# Interface edits in a minibinder against a putative PIN family toxin

The target is a putative PIN family toxin from a Bacteroidota toxin-antitoxin system. Its site is largely helical, with hydrophobic side chains set among mostly acidic neighbors.

Target sequence: MKHKFVFDTNSLISAALLQKSINAQALNRAIEIGRIVISESVLSEFSEVIFRKKFDKYFLKDEERLEAIDQIERNALVFFPSIAINACRDAKDNKFLELAVTAGASCIVSGDQDLLILHPFNNIPILSPADFLKLFDFIQ

Starting minibinder, 75 residues: GFPSFARVLTKMYIEYMAARGQAGQDEEFLSPEKFNAEDEDDNDKGYRMFKALFKYLIKKYGKAAVLALIAELRQ

Predicted starting complex, target first:
Amino acid sequence: MKHKFVFDTNSLISAALLQKSINAQALNRAIEIGRIVISESVLSEFSEVIFRKKFDKYFLKDEERLEAIDQIERNALVFFPSIAINACRDAKDNKFLELAVTAGASCIVSGDQDLLILHPFNNIPILSPADFLKLFDFIQ
Amino acid sequence: GFPSFARVLTKMYIEYMAARGQAGQDEEFLSPEKFNAEDEDDNDKGYRMFKALFKYLIKKYGKAAVLALIAELRQ
């Protein structure tokens, strides 16, 4: 059984925009050794964020933003959490915990301190991209 | 068929329009007037994404097919 990994929205955005970033390295490694997982709410948030004006300099056309969304979905397994978790300081971040528990994720990858302080959550590690790469660098 | 991301984003559109009291106004939203407007509200990025989505889908599948998709997902 391959690993399942949850990436928070900022990590997914960074990986999509900055191919040499630590987030891109972590995402590529996750796809090599397993699958990333998403829910409709995670994909929805990614989609809303990638269309913000502050990212206009990375795209010539809005079709490129749709292609990034398509790419994330094509690389992912889709889950439909039916549980509610209320542990995050920012309630909109609870969806990453709900997804990770539902999917049986091996870890959550995030640079957000508000998620990182919850490590481990329900026996699921929450790791920075750097710590994810350290832990999974030597695993097939 | 429609790609999976198109179905997810169309569901977002449906929920967004319902929350604004505009459920069922899809032909008006898809009109040239709406497609040619810049972001009407800088704090409302949903319109930009939904316009881009539907321009792409209409070009590829036709307006009738896109309206049918919206009607299907509203149920």
């Amino acid at each position: 059984m391959k690993h399942k990994f949850v990436f928070d929205t900022n990590s997914l955005i960074s990986a999509a925009l900055l191919q040499k970033s630590i987030n891109a390295q972590a995402l590529n490694r996750a796809i090599e050794i397993g699958r990333i997982v998403i829910s409709e709410s995670v994909l929805s948030e990614f989609s809303e964020v990638i269309f913000r004006k502050k990212f206009d300099k990375y795209f010539l056309k809005d079709e490129e933003r749709l292609e990034a969304i398509d790419q994330i979905e094509r690389n992912a397994l889709v889950f439909f959490p039916s549980i509610a978790i209320n542990a995050c300081r920012d309630a909109k971040d609870n969806k990453f915990l709900e997804l990770a528990v539902t999917a049986g994720a091996s870890c959550i990858v995030s640079g957000d301190q508000d998620l990182l302080i919850l490590h481990p959550f329900n026996n699921i590690p929450i790791l920075s991209p750097a710590d994810f790469l350290k832990l999974f660098d030597f695993i097939q | 068929g429609f790609p999976s991301f198109a179905r997810v984003l169309t569901k977002m559109y449906i929920e967004y329009m319902a929350a604004r009291g505009q459920a069922g106004q899809d032909e008006e939203f898809l009109s040239p007037e709406k497609f040619n407007a810049e972001d009407e509200d800088d704090n409302d990025k949903g319109y930009r994404m939904f316009k881009a989505l539907f321009k792409y889908l209409i070009k590829k599948y036709g307006k009738a097919a896109v309206l049918a998709l919206i009607a299907e997902l509203r149920q």

Binder helix 1 faces target Glu40, Leu43, Ser44 and the stretch from Leu66 to Glu73, while helix 4 lies over target Phe51 and its surroundings. Residues not marked as the target's belong to the binder. Every structure and outcome here is computed, and none is measured.

## 1. Val8 to Arg, Leu53 to Val

These edits are predicted to give a much looser binder than the start, which remains the current lead. Val8 rests against target Glu40 and Leu43, and Leu53 grazes target Leu66. The variant has no reliable placement, so crowding by the long, charged arginine is only a guess.

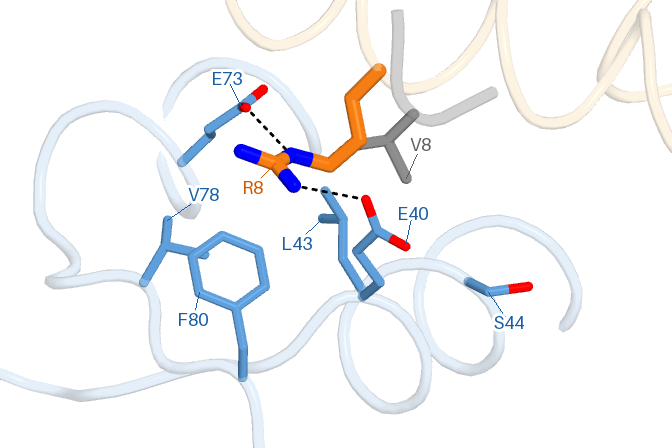
Val8 to Arg near target Glu40, Leu43 and Ser44, with the old side chain gray, the new one orange and target residues blue. Throughout, dashed lines are the polar contacts of just the one model drawn; the description keeps to bonds found in a majority of the models.

## 2. Leu9 to Lys, Arg48 to Lys

Predicted affinity is severely compromised. In the lead, Leu9 lightly touches target Ser47, Leu66 and Ile69, and Arg48 forms salt bridges with target Asp56 and Asp62. No dependable complex emerges. Lys9 may bury a charge, and Lys48 may not span both carboxylates as arginine does.

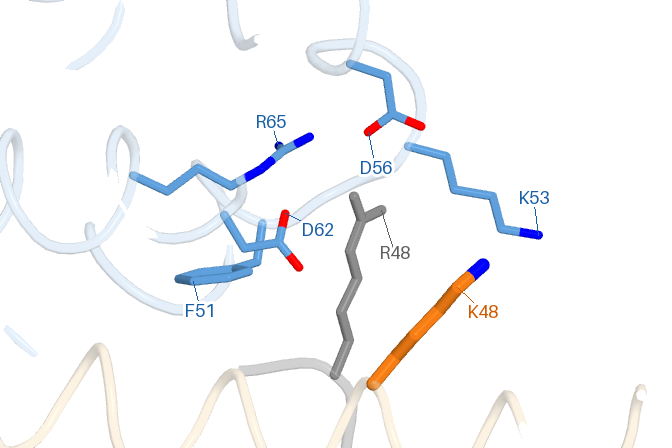
Arg48 to Lys, overlaid on the lead's pose, near target Phe51, Asp56 and Asp62.

## 3. Leu9 to Arg, Lys45 to Asp

Against the current lead, this variant loses heavily on computed affinity. Lys45 only skims target Glu48, Phe51 and Arg52. The new contacts are uncertain, but a charge in the largely nonpolar setting of Leu9 is again a plausible cost.

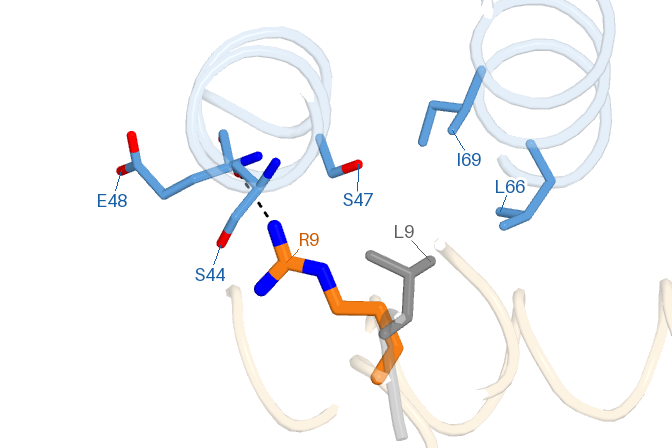
Leu9 to Arg near target Ser47, Leu66 and Ile69.

## 4. Phe5 to Trp, Lys45 to Asp

These edits are expected to make binding much stronger, and the variant becomes the current lead. Trp5 keeps the phenylalanine's contacts with target Leu66, Ile69 and Asp70, adds packing against target Glu73, and hydrogen-bonds to target Asp70. Asp45 stays peripheral. The indole, a broader ring with an NH donor, seems suited to this acid-edged hydrophobic patch, although its effect is not isolated.

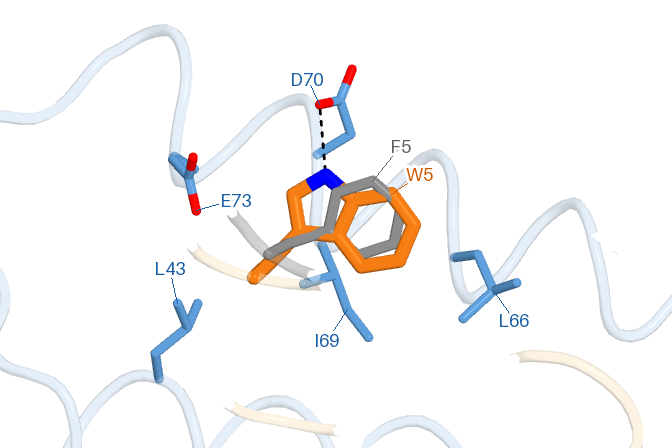
Phe5 to Trp near target Leu66, Ile69, Asp70 and Glu73.

## 5. Met12 to Lys, Asp45 to Glu

This variant is modelled as affinity-preserving, and the lead stands. Met12 lies against target Ser44, whereas Lys12 hydrogen-bonds to it and forms a salt bridge with target Glu48. Glu45 makes no lasting contact. The new polar bonds may only repay the cost of shedding water.

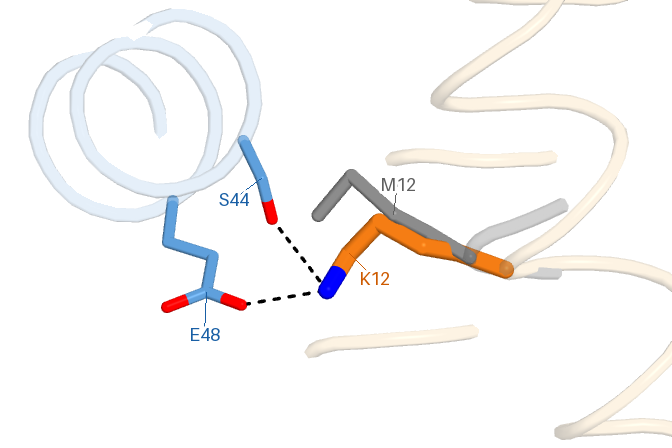
Met12 to Lys near target Ser44 and Glu48.

## 6. Leu9 to Phe, Asp45 to Tyr

The prediction is a far looser binder. In the lead, Leu9 sits against target Ser47 and Asp45 is at the rim. The variant cannot be placed with confidence. Phenylalanine is nonpolar, so if position 9 is responsible, shape probably matters there too.

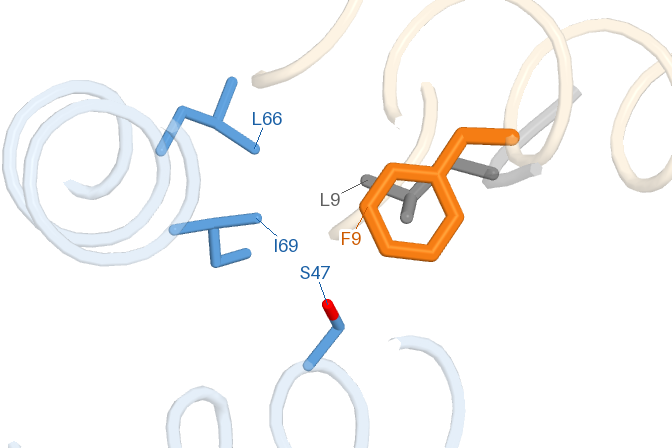
Leu9 to Phe near target Ser47, Leu66 and Ile69.

## 7. Ala52 to Arg, Leu53 to Val

Computed affinity is badly compromised. Like alanine, Arg52 touches target Phe51 and Asp62, but it gains a salt bridge to that aspartate while Arg48 loses its own, and it approaches the positive target Arg65. Competition and repulsion may both hurt. Val53, now against target Phe51, could also contribute.

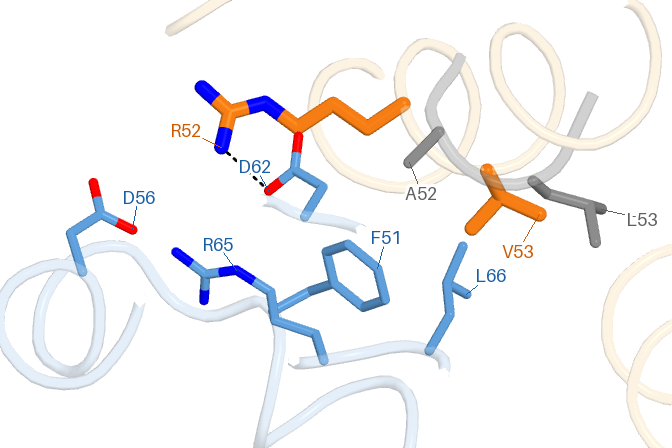
Ala52 to Arg and Leu53 to Val near target Phe51, Asp62 and Arg65.

## 8. Pro3 to Ala, Arg48 to Phe

This variant loses to the current lead on predicted affinity. Phe48 lies against target Phe51, Asp62 and Arg65 but cannot replace the salt bridges to target Asp56 and Asp62. Those bridges seem worth more than relief from the like charge of target Arg65. Ala3 gives up only a faint contact with target Glu73.

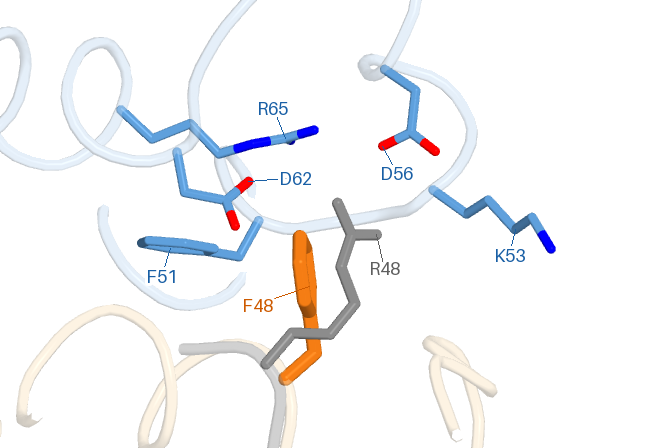
Arg48 to Phe near target Phe51, Asp56, Asp62 and Arg65.

## 9. Met12 to Ala, Ala52 to Leu

Binding is expected to be much weaker. Alanine removes most of the side chain that meets target Ser44, while leucine adds branched bulk beside target Phe51 and Asp62. Without a trustworthy pose, contacts cannot show which matters.

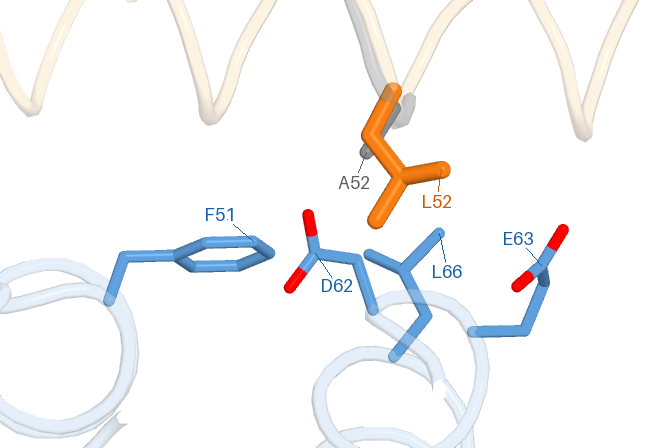
Ala52 to Leu near target Phe51, Asp62, Glu63 and Leu66.

## 10. Met12 to Leu, Ala52 to Glu

This pair is modelled as affinity-lowering. Leu12 preserves the contact with target Ser44. Glu52 still meets target Phe51 and Asp62 but brings a negative charge to that aspartate, making repulsion the likelier cause.

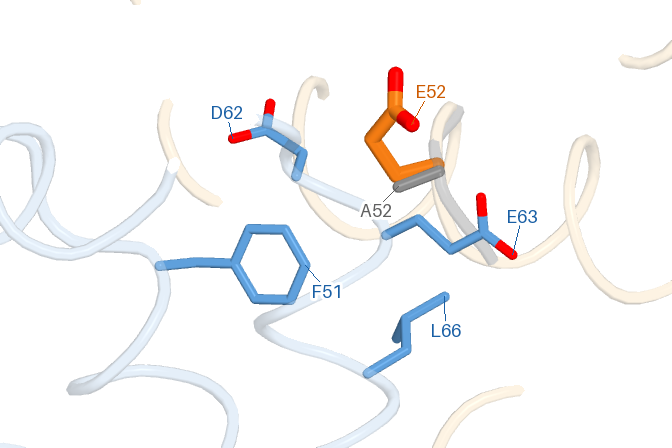
Ala52 to Glu near target Phe51, Asp62 and Glu63.

## 11. Ser4 to Leu, Gly46 to Leu

These edits are predicted to make a tighter binder, and both pass into the current lead. Leu4 retains the serine's backbone hydrogen bond to target Glu73 and adds packing against target Glu40, Leu43 and Val78, plausibly burying more nonpolar surface. Leu46 only brushes target Glu48, but replacing glycine may steady helix 4.

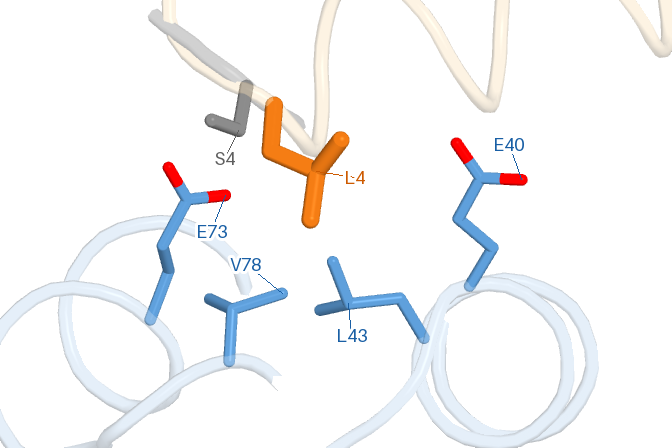
Ser4 to Leu near target Glu40, Leu43, Glu73 and Val78.

## 12. Asp45 to Thr, Met49 to Asn

Modelled affinity is compromised. In the new lead, Asp45 rests on target Phe51 and Arg52 and forms a salt bridge with target Lys53; Thr45 holds none of these. Asn49 keeps the methionine's contact with target Phe51 but loses target Ser47. Arg48 also loses its bridge to target Asp62, so the cost may be spread.

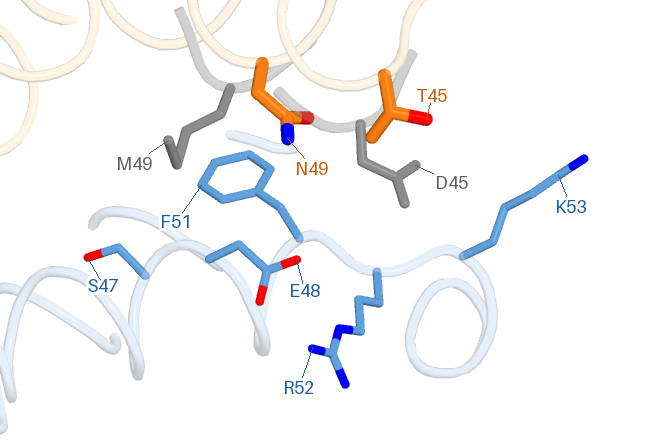
Asp45 to Thr and Met49 to Asn near target Ser47, Phe51, Arg52 and Lys53.

## 13. Trp5 to Lys, Val8 to Tyr

Against the current lead, predicted affinity falls by a wide margin. Lys5 forms a salt bridge with target Asp70 but lacks the indole's packing against target Leu43, Asp70 and Glu73. Tyr8 trades target Ser44 for target Leu43, while Leu4 loses target Glu40 and Leu43. A charge pair appears to be poor compensation for the disturbed packing.

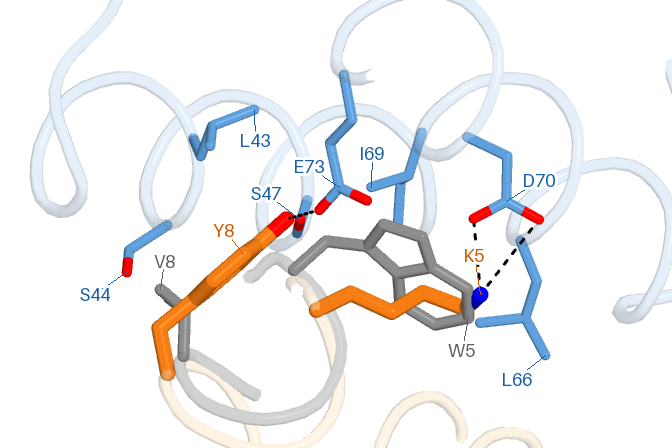
Trp5 to Lys and Val8 to Tyr near target Leu43, Leu66, Ile69 and Asp70.

## 14. Val8 to Ile, Met12 to Lys

Binding is expected to be neither stronger nor weaker, so neither edit is kept. Ile8 adds contact with target Leu43, and Lys12 leaves target Ser44 to pair with target Glu48. Lys11 loses its salt bridge to target Glu40, which may cancel these gains.

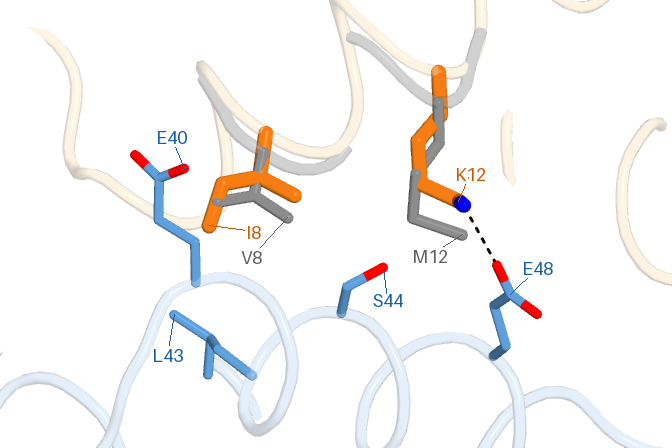
Val8 to Ile and Met12 to Lys near target Glu40, Leu43, Ser44 and Glu48.

## 15. Asp45 to His, Ala52 to Met

This variant is computed to preserve affinity, and the lead is unchanged. His45 exchanges the bridge to target Lys53 for a hydrogen bond to target Glu48. Met52 keeps target Phe51 and reaches target Asp62, Glu63 and Leu66, suggesting that a flexible, uncharged chain can fit here.

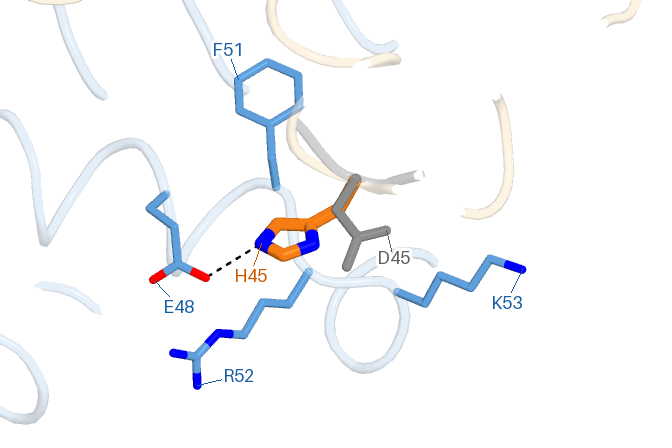
Asp45 to His near target Glu48, Phe51, Arg52 and Lys53.

## 16. Asp44 to Gln, Ala52 to Phe

The model points to a looser binder. Position 44 hardly touches target Lys53 before or after. Phe52 reaches target Asp62, Glu63 and Leu66 but leaves target Phe51, and Arg48 loses its bridge to target Asp62. The rigid ring may disturb neighbors that methionine bends around.

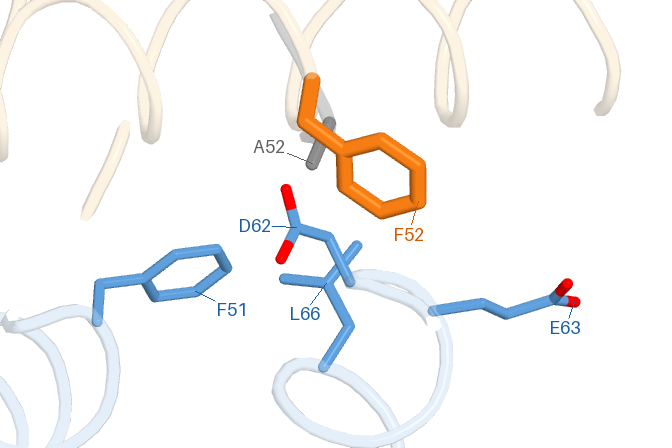
Ala52 to Phe near target Phe51, Asp62, Glu63 and Leu66.

## 17. Pro3 to Ser, Asp45 to Glu

Predicted affinity is essentially unaltered, and the lead stays. Ser3, like proline, only grazes target Glu73. Glu45 replaces the salt bridge to target Lys53 with packing and a hydrogen bond to that residue's backbone, apparently an even exchange.

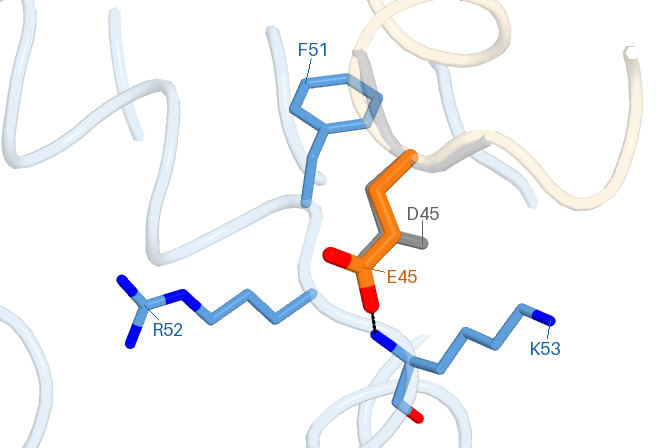
Asp45 to Glu near target Phe51, Arg52 and Lys53.

## What the predictions favor

The best design is variant 11, with far stronger predicted binding than the start. It carries Ser4 to Leu, Phe5 to Trp, Lys45 to Asp and Gly46 to Leu.

Final sequence: GFPLWARVLTKMYIEYMAARGQAGQDEEFLSPEKFNAEDEDDNDDLYRMFKALFKYLIKKYGKAAVLALIAELRQ

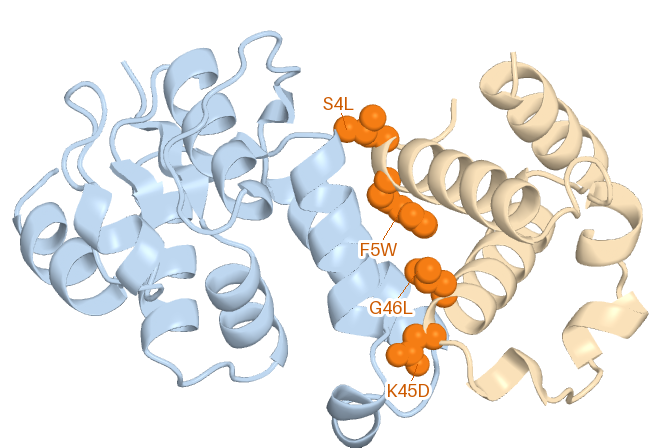
The final complex, with the target pale blue, the binder pale orange and side chains that differ from the start as orange spheres.

Because edits come in pairs, preferences at single positions are inferences. On helix 1, the predictions favor hydrophobic coverage: Leu4 against target Leu43 and Val78, and Trp5 across target Leu66 and Ile69, with a hydrogen bond to target Asp70. They favor valine or isoleucine at position 8 and leucine at 9, while 12 accepts methionine or lysine.

On helix 4, they favor Arg48 bridging target Asp56 and Asp62, with Met49 and a small or flexible uncharged residue at 52 against target Phe51. Position 45 is more permissive, accepting aspartate, glutamate or histidine.

They disfavor arginine, lysine or aromatic bulk around positions 8 and 9, lysine at 5, and charged, branched or aromatic side chains at 52. Every variant seen to lose the bridge from Arg48 to target Asp62 fares worse, even when it gains other contacts.